# Editing a minibinder against a Helicobacter CZB domain-containing protein

The target was a CZB domain-containing protein from Helicobacter, possibly represented here by a single domain.

Target sequence: METLGAQNDTLEKINCSADEIYNDTYQILVTTFIGLVKLDHLLFKTNGYRAIFNEDLEAKFVGHHDCRLGKWYDSGNGKQFFSMLPSYAKLEPFHKEVHDNIVAAHEILKQHGNTRDCLDQIYDYFKKAEEASDGVVLCLDNLVQEKLSSLS

Starting binder sequence: SKLKKLFKEHLKFLKKYIEEQKEQISEIIEKIIELAKKIKDEELKEKIKERMKKDEESVEKIVKEVIKLIDKALKQ

The two are predicted to dock like this:
Amino acid sequence: METLGAQNDTLEKINCSADEIYNDTYQILVTTFIGLVKLDHLLFKTNGYRAIFNEDLEAKFVGHHDCRLGKWYDSGNGKQFFSMLPSYAKLEPFHKEVHDNIVAAHEILKQHGNTRDCLDQIYDYFKKAEEASDGVVLCLDNLVQEKLSSLS
Amino acid sequence: SKLKKLFKEHLKFLKKYIEEQKEQISEIIEKIIELAKKIKDEELKEKIKERMKKDEESVEKIVKEVIKLIDKALKQ
């Protein structure tokens, strides 16, 4: 939990303090940084699915502004280094949809007390979350390519 | 240089961290697929498995690509 955040903070510090680093090093930083963001997103999503299938009625889900991707996007290195790129603005709607659909699936679970009586509704929300998640990953992949192309 | 050495040490740590995250996500996906086996609707069960296998493949691809780049950088 804290380890991924500490890794992001370390990468941010190296990136911020290394303005004189060669292009190859910058490419590695950008690619690994975005790779971490993608993994954090997928971890959030899969943990959400697990909590719902485990019927954890007390599970808590942060909003899309309060997870690590959201903080990265709103005010972190995401905004600083990527906000000028075409795919940046496209990321937020998909990211919000992932969170919203997981939360909605959990609310349906809470209303029924079990998955068995609402499985079709939960699946419909998971389907939407999966489709939005594909959009998140695609936008992040595009950001890597756009950022590296902007350096040439 | 001192910055290059620090960068390489961080990459080694990052590689281990990324491998651990991959294992955690894979374990979660396997658990979800196990839970899905209890679903009576065969079409729904298969759709869930298919999406989880897609997610597992995505994680594998992400990790492989990042680790390949890290390994290249560690060789200079």

Every structure and effect on binding described here came from a prediction model, so each is a plausible estimate and none is a measurement.

## Round 1: Q21→K

With Q21→K, in the binder's first helix, computed binding went up, and the variant became the parent, the design on which further edits were made. The glutamine had only grazed target L43. The lysine lay near target R68, a like charge, which does not explain the gain. Elsewhere, binder I28 picked up target N47, while binder Q24 and A73 lost their packing against target L43 and I28, respectively.

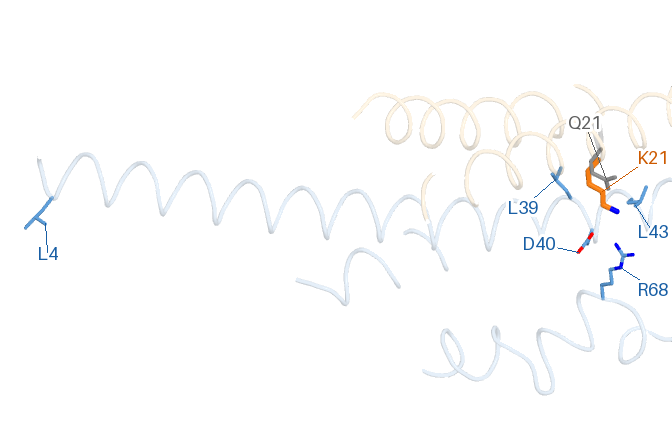
Q21→K among target L39, D40, L43 and R68, with the old side chain in gray, the new one in orange and target residues in blue. These views use one predicted model apiece and draw its polar contacts as dashes; the text counts only contacts that most of the models share.

## Round 2: I18→V, I48→V and I70→L

The edits I18→V, I48→V and I70→L were predicted to destabilize the complex severely. In the parent, binder I18 had rested on target L36 and L39, while in the second helix I48 met target F53 and Y123, and I70 met target T32. None of the replacements held a steady contact, and the binder shifted. Valine is shorter than isoleucine and leucine branches differently, so fit may have mattered as well as hydrophobicity, although no single edit could be blamed.

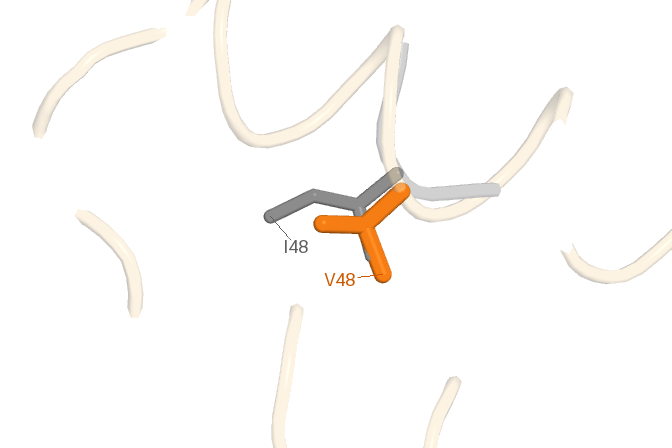
I48→V, with the old binder laid onto the new pose and no target residue near enough to draw.

## Round 3: L3→F

L3→F left computed binding about where it was, and the parent was kept. The leucine, near the start of the binder, had no lasting contact, whereas the larger ring reached target I14 and T25. Extra packing at this end of the interface apparently added little.

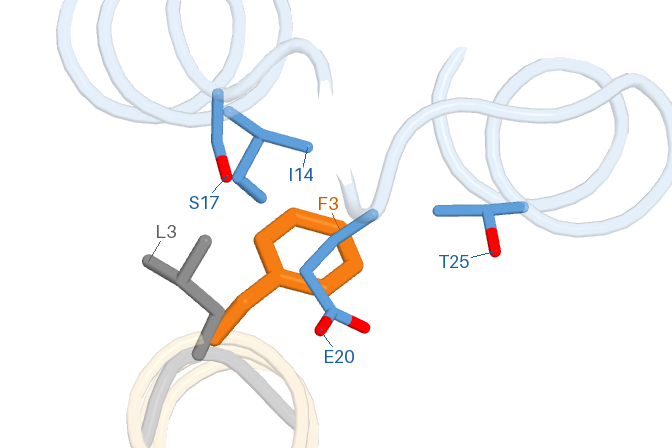
L3→F near target I14 and T25, with the old binder laid onto the new pose.

## Round 4: F7→L, I39→M and I48→S

A variant carrying F7→L, I39→M and I48→S greatly underperformed the parent in silico. Leucine at binder position 7 preserved the contacts with target T25 and L29. In the binder's loop, methionine exchanged target L119 for F53. Serine at position 48 only brushed target F53 and no longer reached Y123. A small polar residue is a poor partner for these aromatic rings, making I48→S a plausible but unisolated cause.

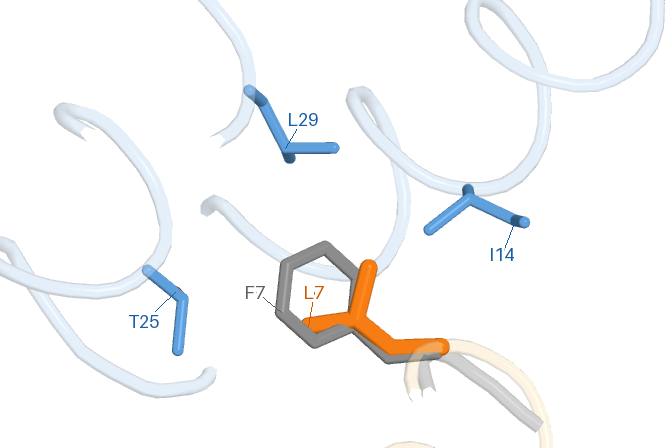
F7→L beside target I14, T25 and L29, with the old binder laid onto the new pose.

## Round 5: V59→A

The predicted effect of V59→A alone was strongly negative. Both residues, in the binder's second helix, made only glancing contact with target L39 and L42, so the direct contacts hardly explained the loss. Farther away, binder R51 and M52 both lost target F126. The valine may have filled space that kept the helix properly seated.

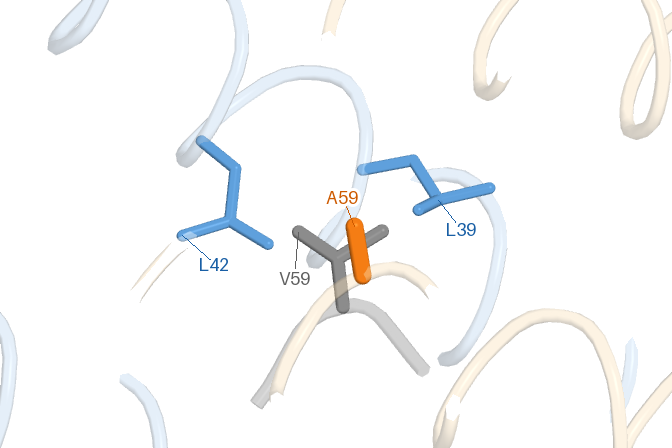
V59→A opposite target L39 and L42.

## Round 6: I39→M, L44→F and D55→K

After I39→M, L44→F and D55→K, the binder was far less likely to bind, by the model. In the parent, binder I39 and L44 had covered target L119, with L44 also meeting Y123, and binder D55 had formed a salt bridge with target K45. The variant could not be placed reliably, so its contacts were unknown. Lysine facing target K45 or crowding by the phenylalanine could have contributed.

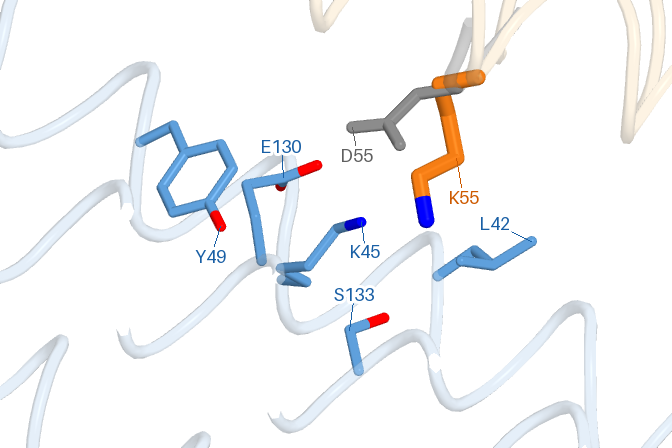
D55→K near target K45, Y49 and E130, with the variant laid onto the parent's pose.

## Round 7: S58→W, V59→F and I62→Q

Computed binding fell steeply with S58→W, V59→F and I62→Q. Binder S58 had skimmed target L42, V59 had skimmed L39 and L42, and I62 had packed against K38 and L39. The model found no dependable arrangement for the variant. Two bulky rings may have overfilled this stretch while glutamine weakened its nonpolar face, but their effects could not be separated.

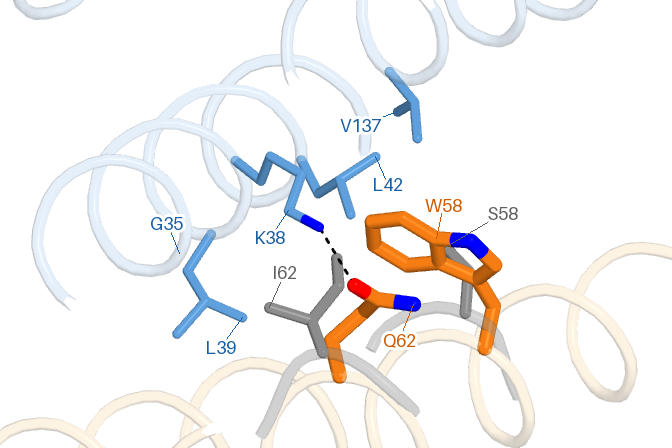
I62→Q and S58→W near target G35, K38, L39, L42 and V137.

## Round 8: R51→Q

R51→Q had an essentially neutral predicted effect and was not carried forward. The arginine, in the binder's second helix, had lain against target F126 and E130. Glutamine lost F126 but stayed against E130 and formed a hydrogen bond with it. A positive charge therefore seemed dispensable here when another polar contact was available.

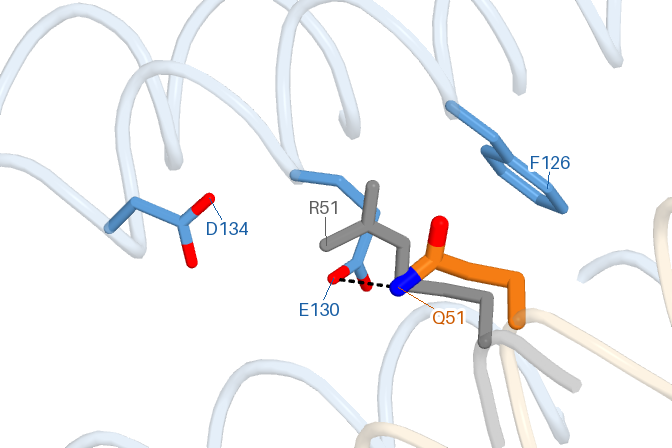
R51→Q beside target F126, E130 and D134.

## Round 9: F13→E, Y17→E and A73→G

The combination of F13→E, Y17→E and A73→G outperformed the parent in silico and replaced it, retaining K21. Binder position 13 had no steady target contact before or after. Glutamate at position 17 packed on target L36 as the tyrosine had, and glycine at 73, like alanine, scarcely met target I28.

The new contacts arose nearby: binder L14 reached target L36, and binder K21 settled against target L36 and L39. Replacing two aromatic rings with glutamates may have let the first helix sit more closely, but the gain belonged to the three edits together.

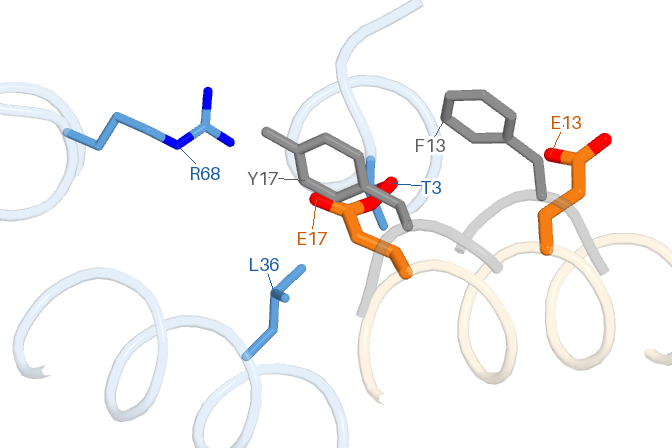
Y17→E and F13→E, with target T3, L36 and R68.

## Round 10: D55→N

With D55→N the binder was about as likely to bind, by the model, and the parent stayed. Binder D55 had paired with target K45 while lying close to the similarly charged E130. Asparagine gave up the salt bridge and formed a hydrogen bond to E130. The lost attraction may have been offset by the new bond and the relief of repulsion.

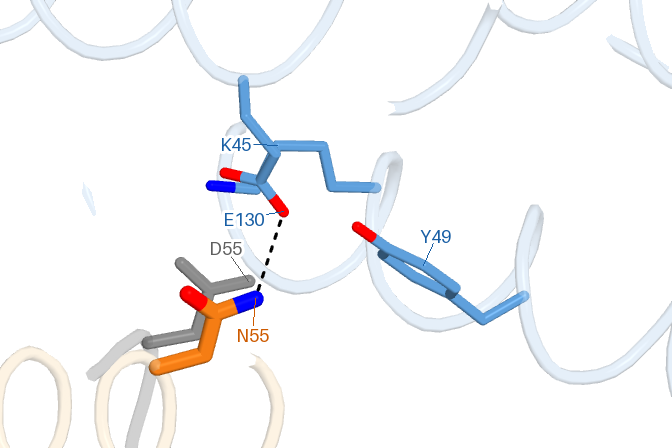
D55→N among target K45, Y49 and E130.

## Round 11: I25→H, I32→R and K47→W

Together, I25→H, I32→R and K47→W were predicted to destabilize the complex. Binder I25 had covered target L39, L42 and L43; histidine kept only L43 and added a hydrogen bond to target T46. Binder I32 had met target Y49, R50 and F53; arginine kept Y49 and formed a salt bridge with target E130. At binder position 47, tryptophan exchanged target Y123 for K127 and E130.

Binder R51 and K54 also gained salt bridges to target D134. The added polar contacts apparently did not repay the lost hydrophobic packing.

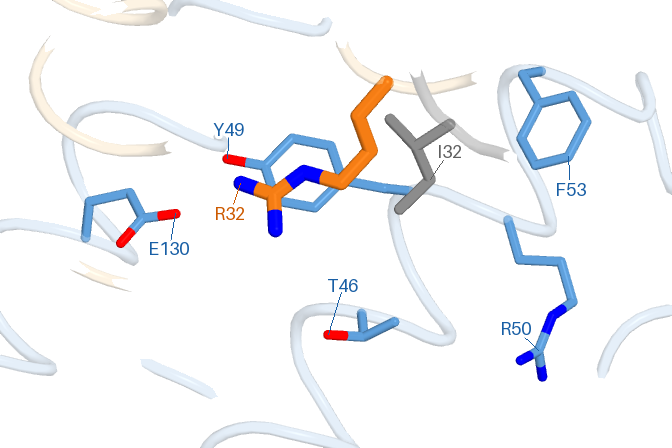
I32→R among target T46, Y49, R50, F53 and E130.

## Round 12: L35→T

L35→T performed on a par with the parent in silico and was not adopted. Late in the binder's first helix, the leucine had touched target F53 and N54, and the shorter threonine retained only F53. The position did not seem to need a large nonpolar side chain.

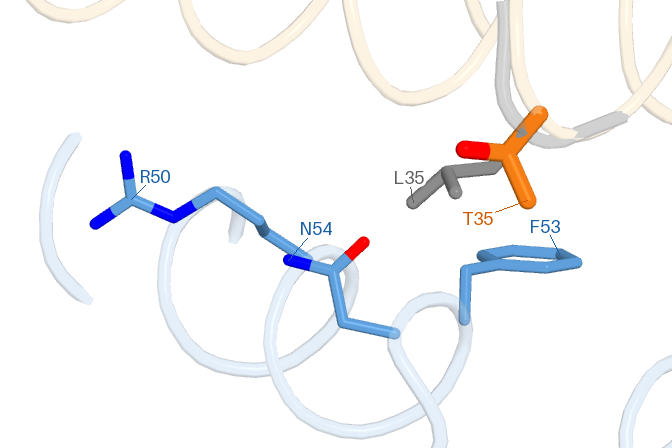
L35→T near target R50, F53 and N54.

## Round 13: Q24→N, D55→P and I70→A

The predicted effect of Q24→N, D55→P and I70→A was heavily negative. Binder Q24 and I70 had made only light contact with target L43 and T32, respectively, while D55 had paired with target K45. The variant took a different pose, in which none of these positions held a steady contact. Proline lacks the backbone hydrogen-bond donor that a helix needs, so disruption of the second helix was a likely, though unisolated, cause.

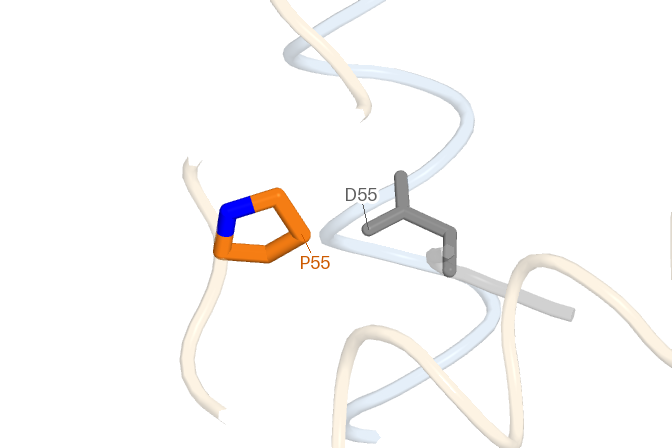
D55→P, with the old binder laid onto the new pose and no target residue within drawing range.

## Round 14: V66→T

Computed binding hardly moved with V66→T, so the valine was retained. Both side chains packed against target T32, and in the variant binder I70 did too. Threonine has nearly the shape of valine, which probably let it fill the same space despite its hydroxyl group.

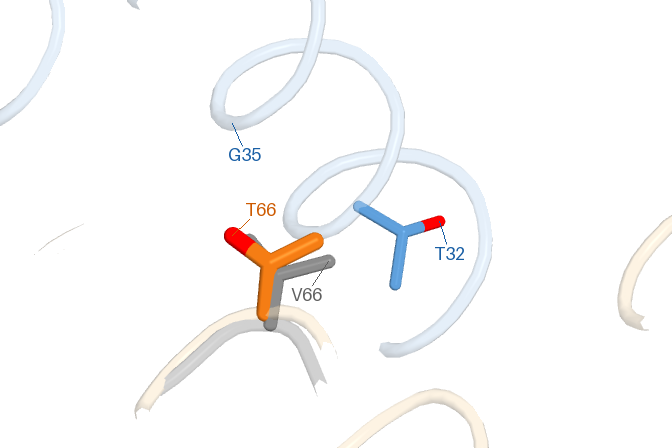
V66→T opposite target T32 and G35.

## Round 15: L6→M, E17→H and D55→S

The variant with L6→M, E17→H and D55→S underperformed in silico. Binder position 6 had no steady contact in either form. Histidine at 17 lost the packing on target L36, and serine at 55 only grazed target K45. Unlike asparagine in round 10, serine made no compensating hydrogen bond to target E130. Either loss could have contributed.

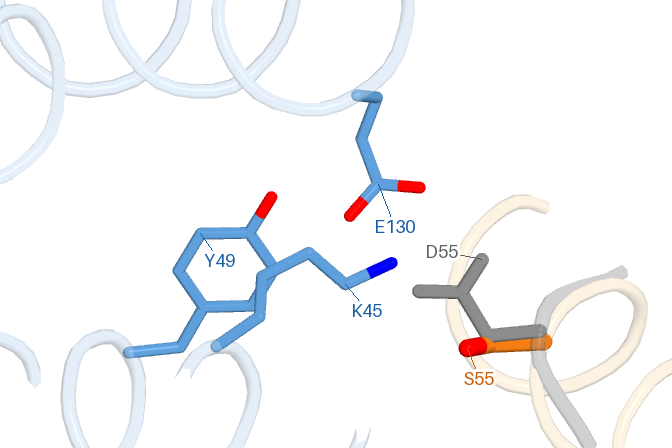
D55→S near target K45, Y49 and E130.

## Round 16: L35→Q

L35→Q was predicted to leave the stability of the complex largely unchanged, and the parent was kept. Glutamine replaced the leucine's packing on target F53 and N54 with a hydrogen bond to N54. Taken with round 12, this suggested that binder position 35 could accept either a nonpolar or a polar contact.

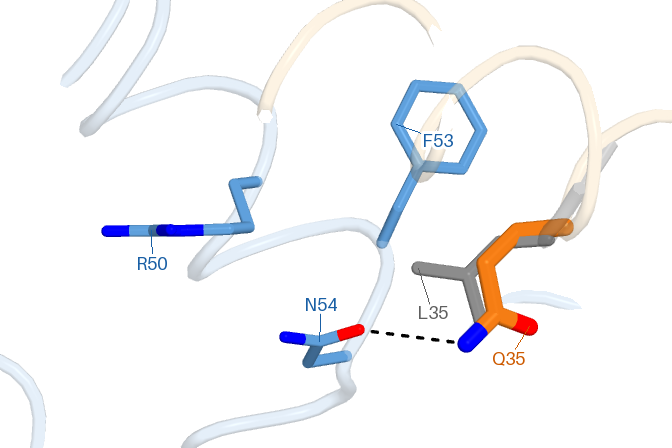
L35→Q beside target R50, F53 and N54.

## Round 17: R51→L

R51→L sent computed binding sharply down. In this parent, binder R51 had formed a hydrogen bond to target Y123 and packed against F126. Leucine kept no steady contact, the pose moved, and binder I25, K31 and L35 each lost a target contact as well. Since glutamine had been tolerated in the earlier parent, the position probably needed a polar tip with enough reach, whether charged or not.

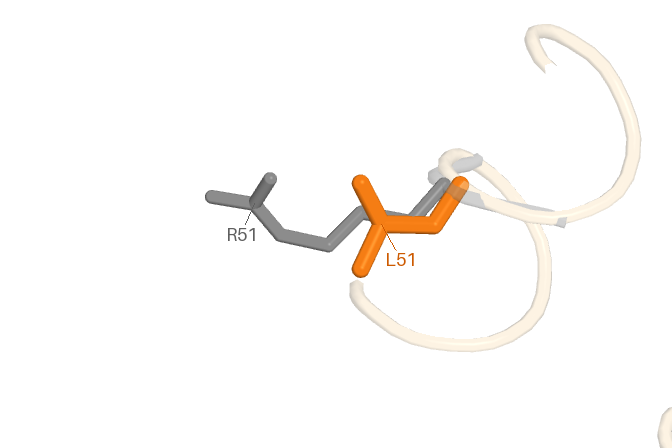
R51→L, with the old binder laid onto the new pose and no target residue close enough to show.

## The resulting design

The best design was the parent from round 9, carrying F13→E, Y17→E, Q21→K and A73→G. It greatly outperformed the starting binder in silico, and its interface was predicted with confidence. In this model, binder K21 also formed a salt bridge with target D40 while remaining near R68.

Final binder sequence: SKLKKLFKEHLKELKKEIEEKKEQISEIIEKIIELAKKIKDEELKEKIKERMKKDEESVEKIVKEVIKLIDKGLKQ

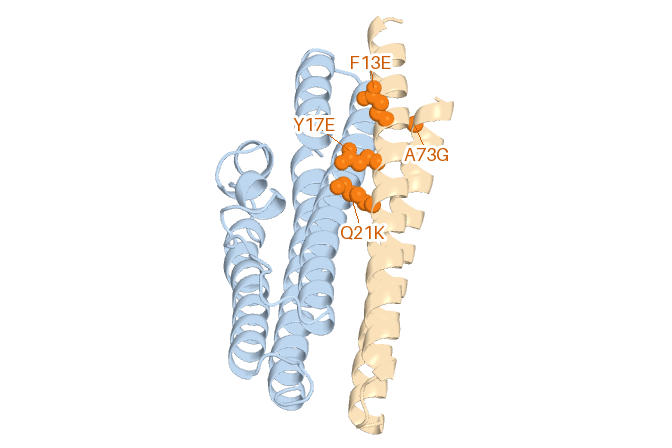
The final complex, with the target in pale blue, the binder in pale orange and side chains that differ from the start as orange spheres.

## What the target wants from a binder

The predictions favored two helices presenting a long, closely fitted hydrophobic face. Binder F7 and L11 covered target T25, I28 and L29. Binder L14, I18, I25, I62 and V63 covered the stretch containing target L36, L39, L42 and L43. Binder I32, L44, I48 and M52 met the aromatic patch of target Y49, F53, Y123 and F126. Support for keeping these side chains came from the modelled contacts and combined edits, whereas valine was directly favored over alanine at binder position 59.

Among polar residues, the model preferred lysine to glutamine at binder position 21, near target D40. It accepted arginine or glutamine at 51, and aspartate or asparagine at 55, between target K45 and E130. Glutamates at binder positions 13 and 17 were favored as a set with glycine at 73. Positions 3, 35 and 66 tolerated the substitutions tried, without clear benefit.

The predictions argued most directly against alanine at binder position 59 and leucine at 51. Less certainly, they disfavored shrinking I18 or I48, putting bulky rings at 58 and 59, placing proline in the second helix, and trading the packing of I25 and I32 for polar contacts.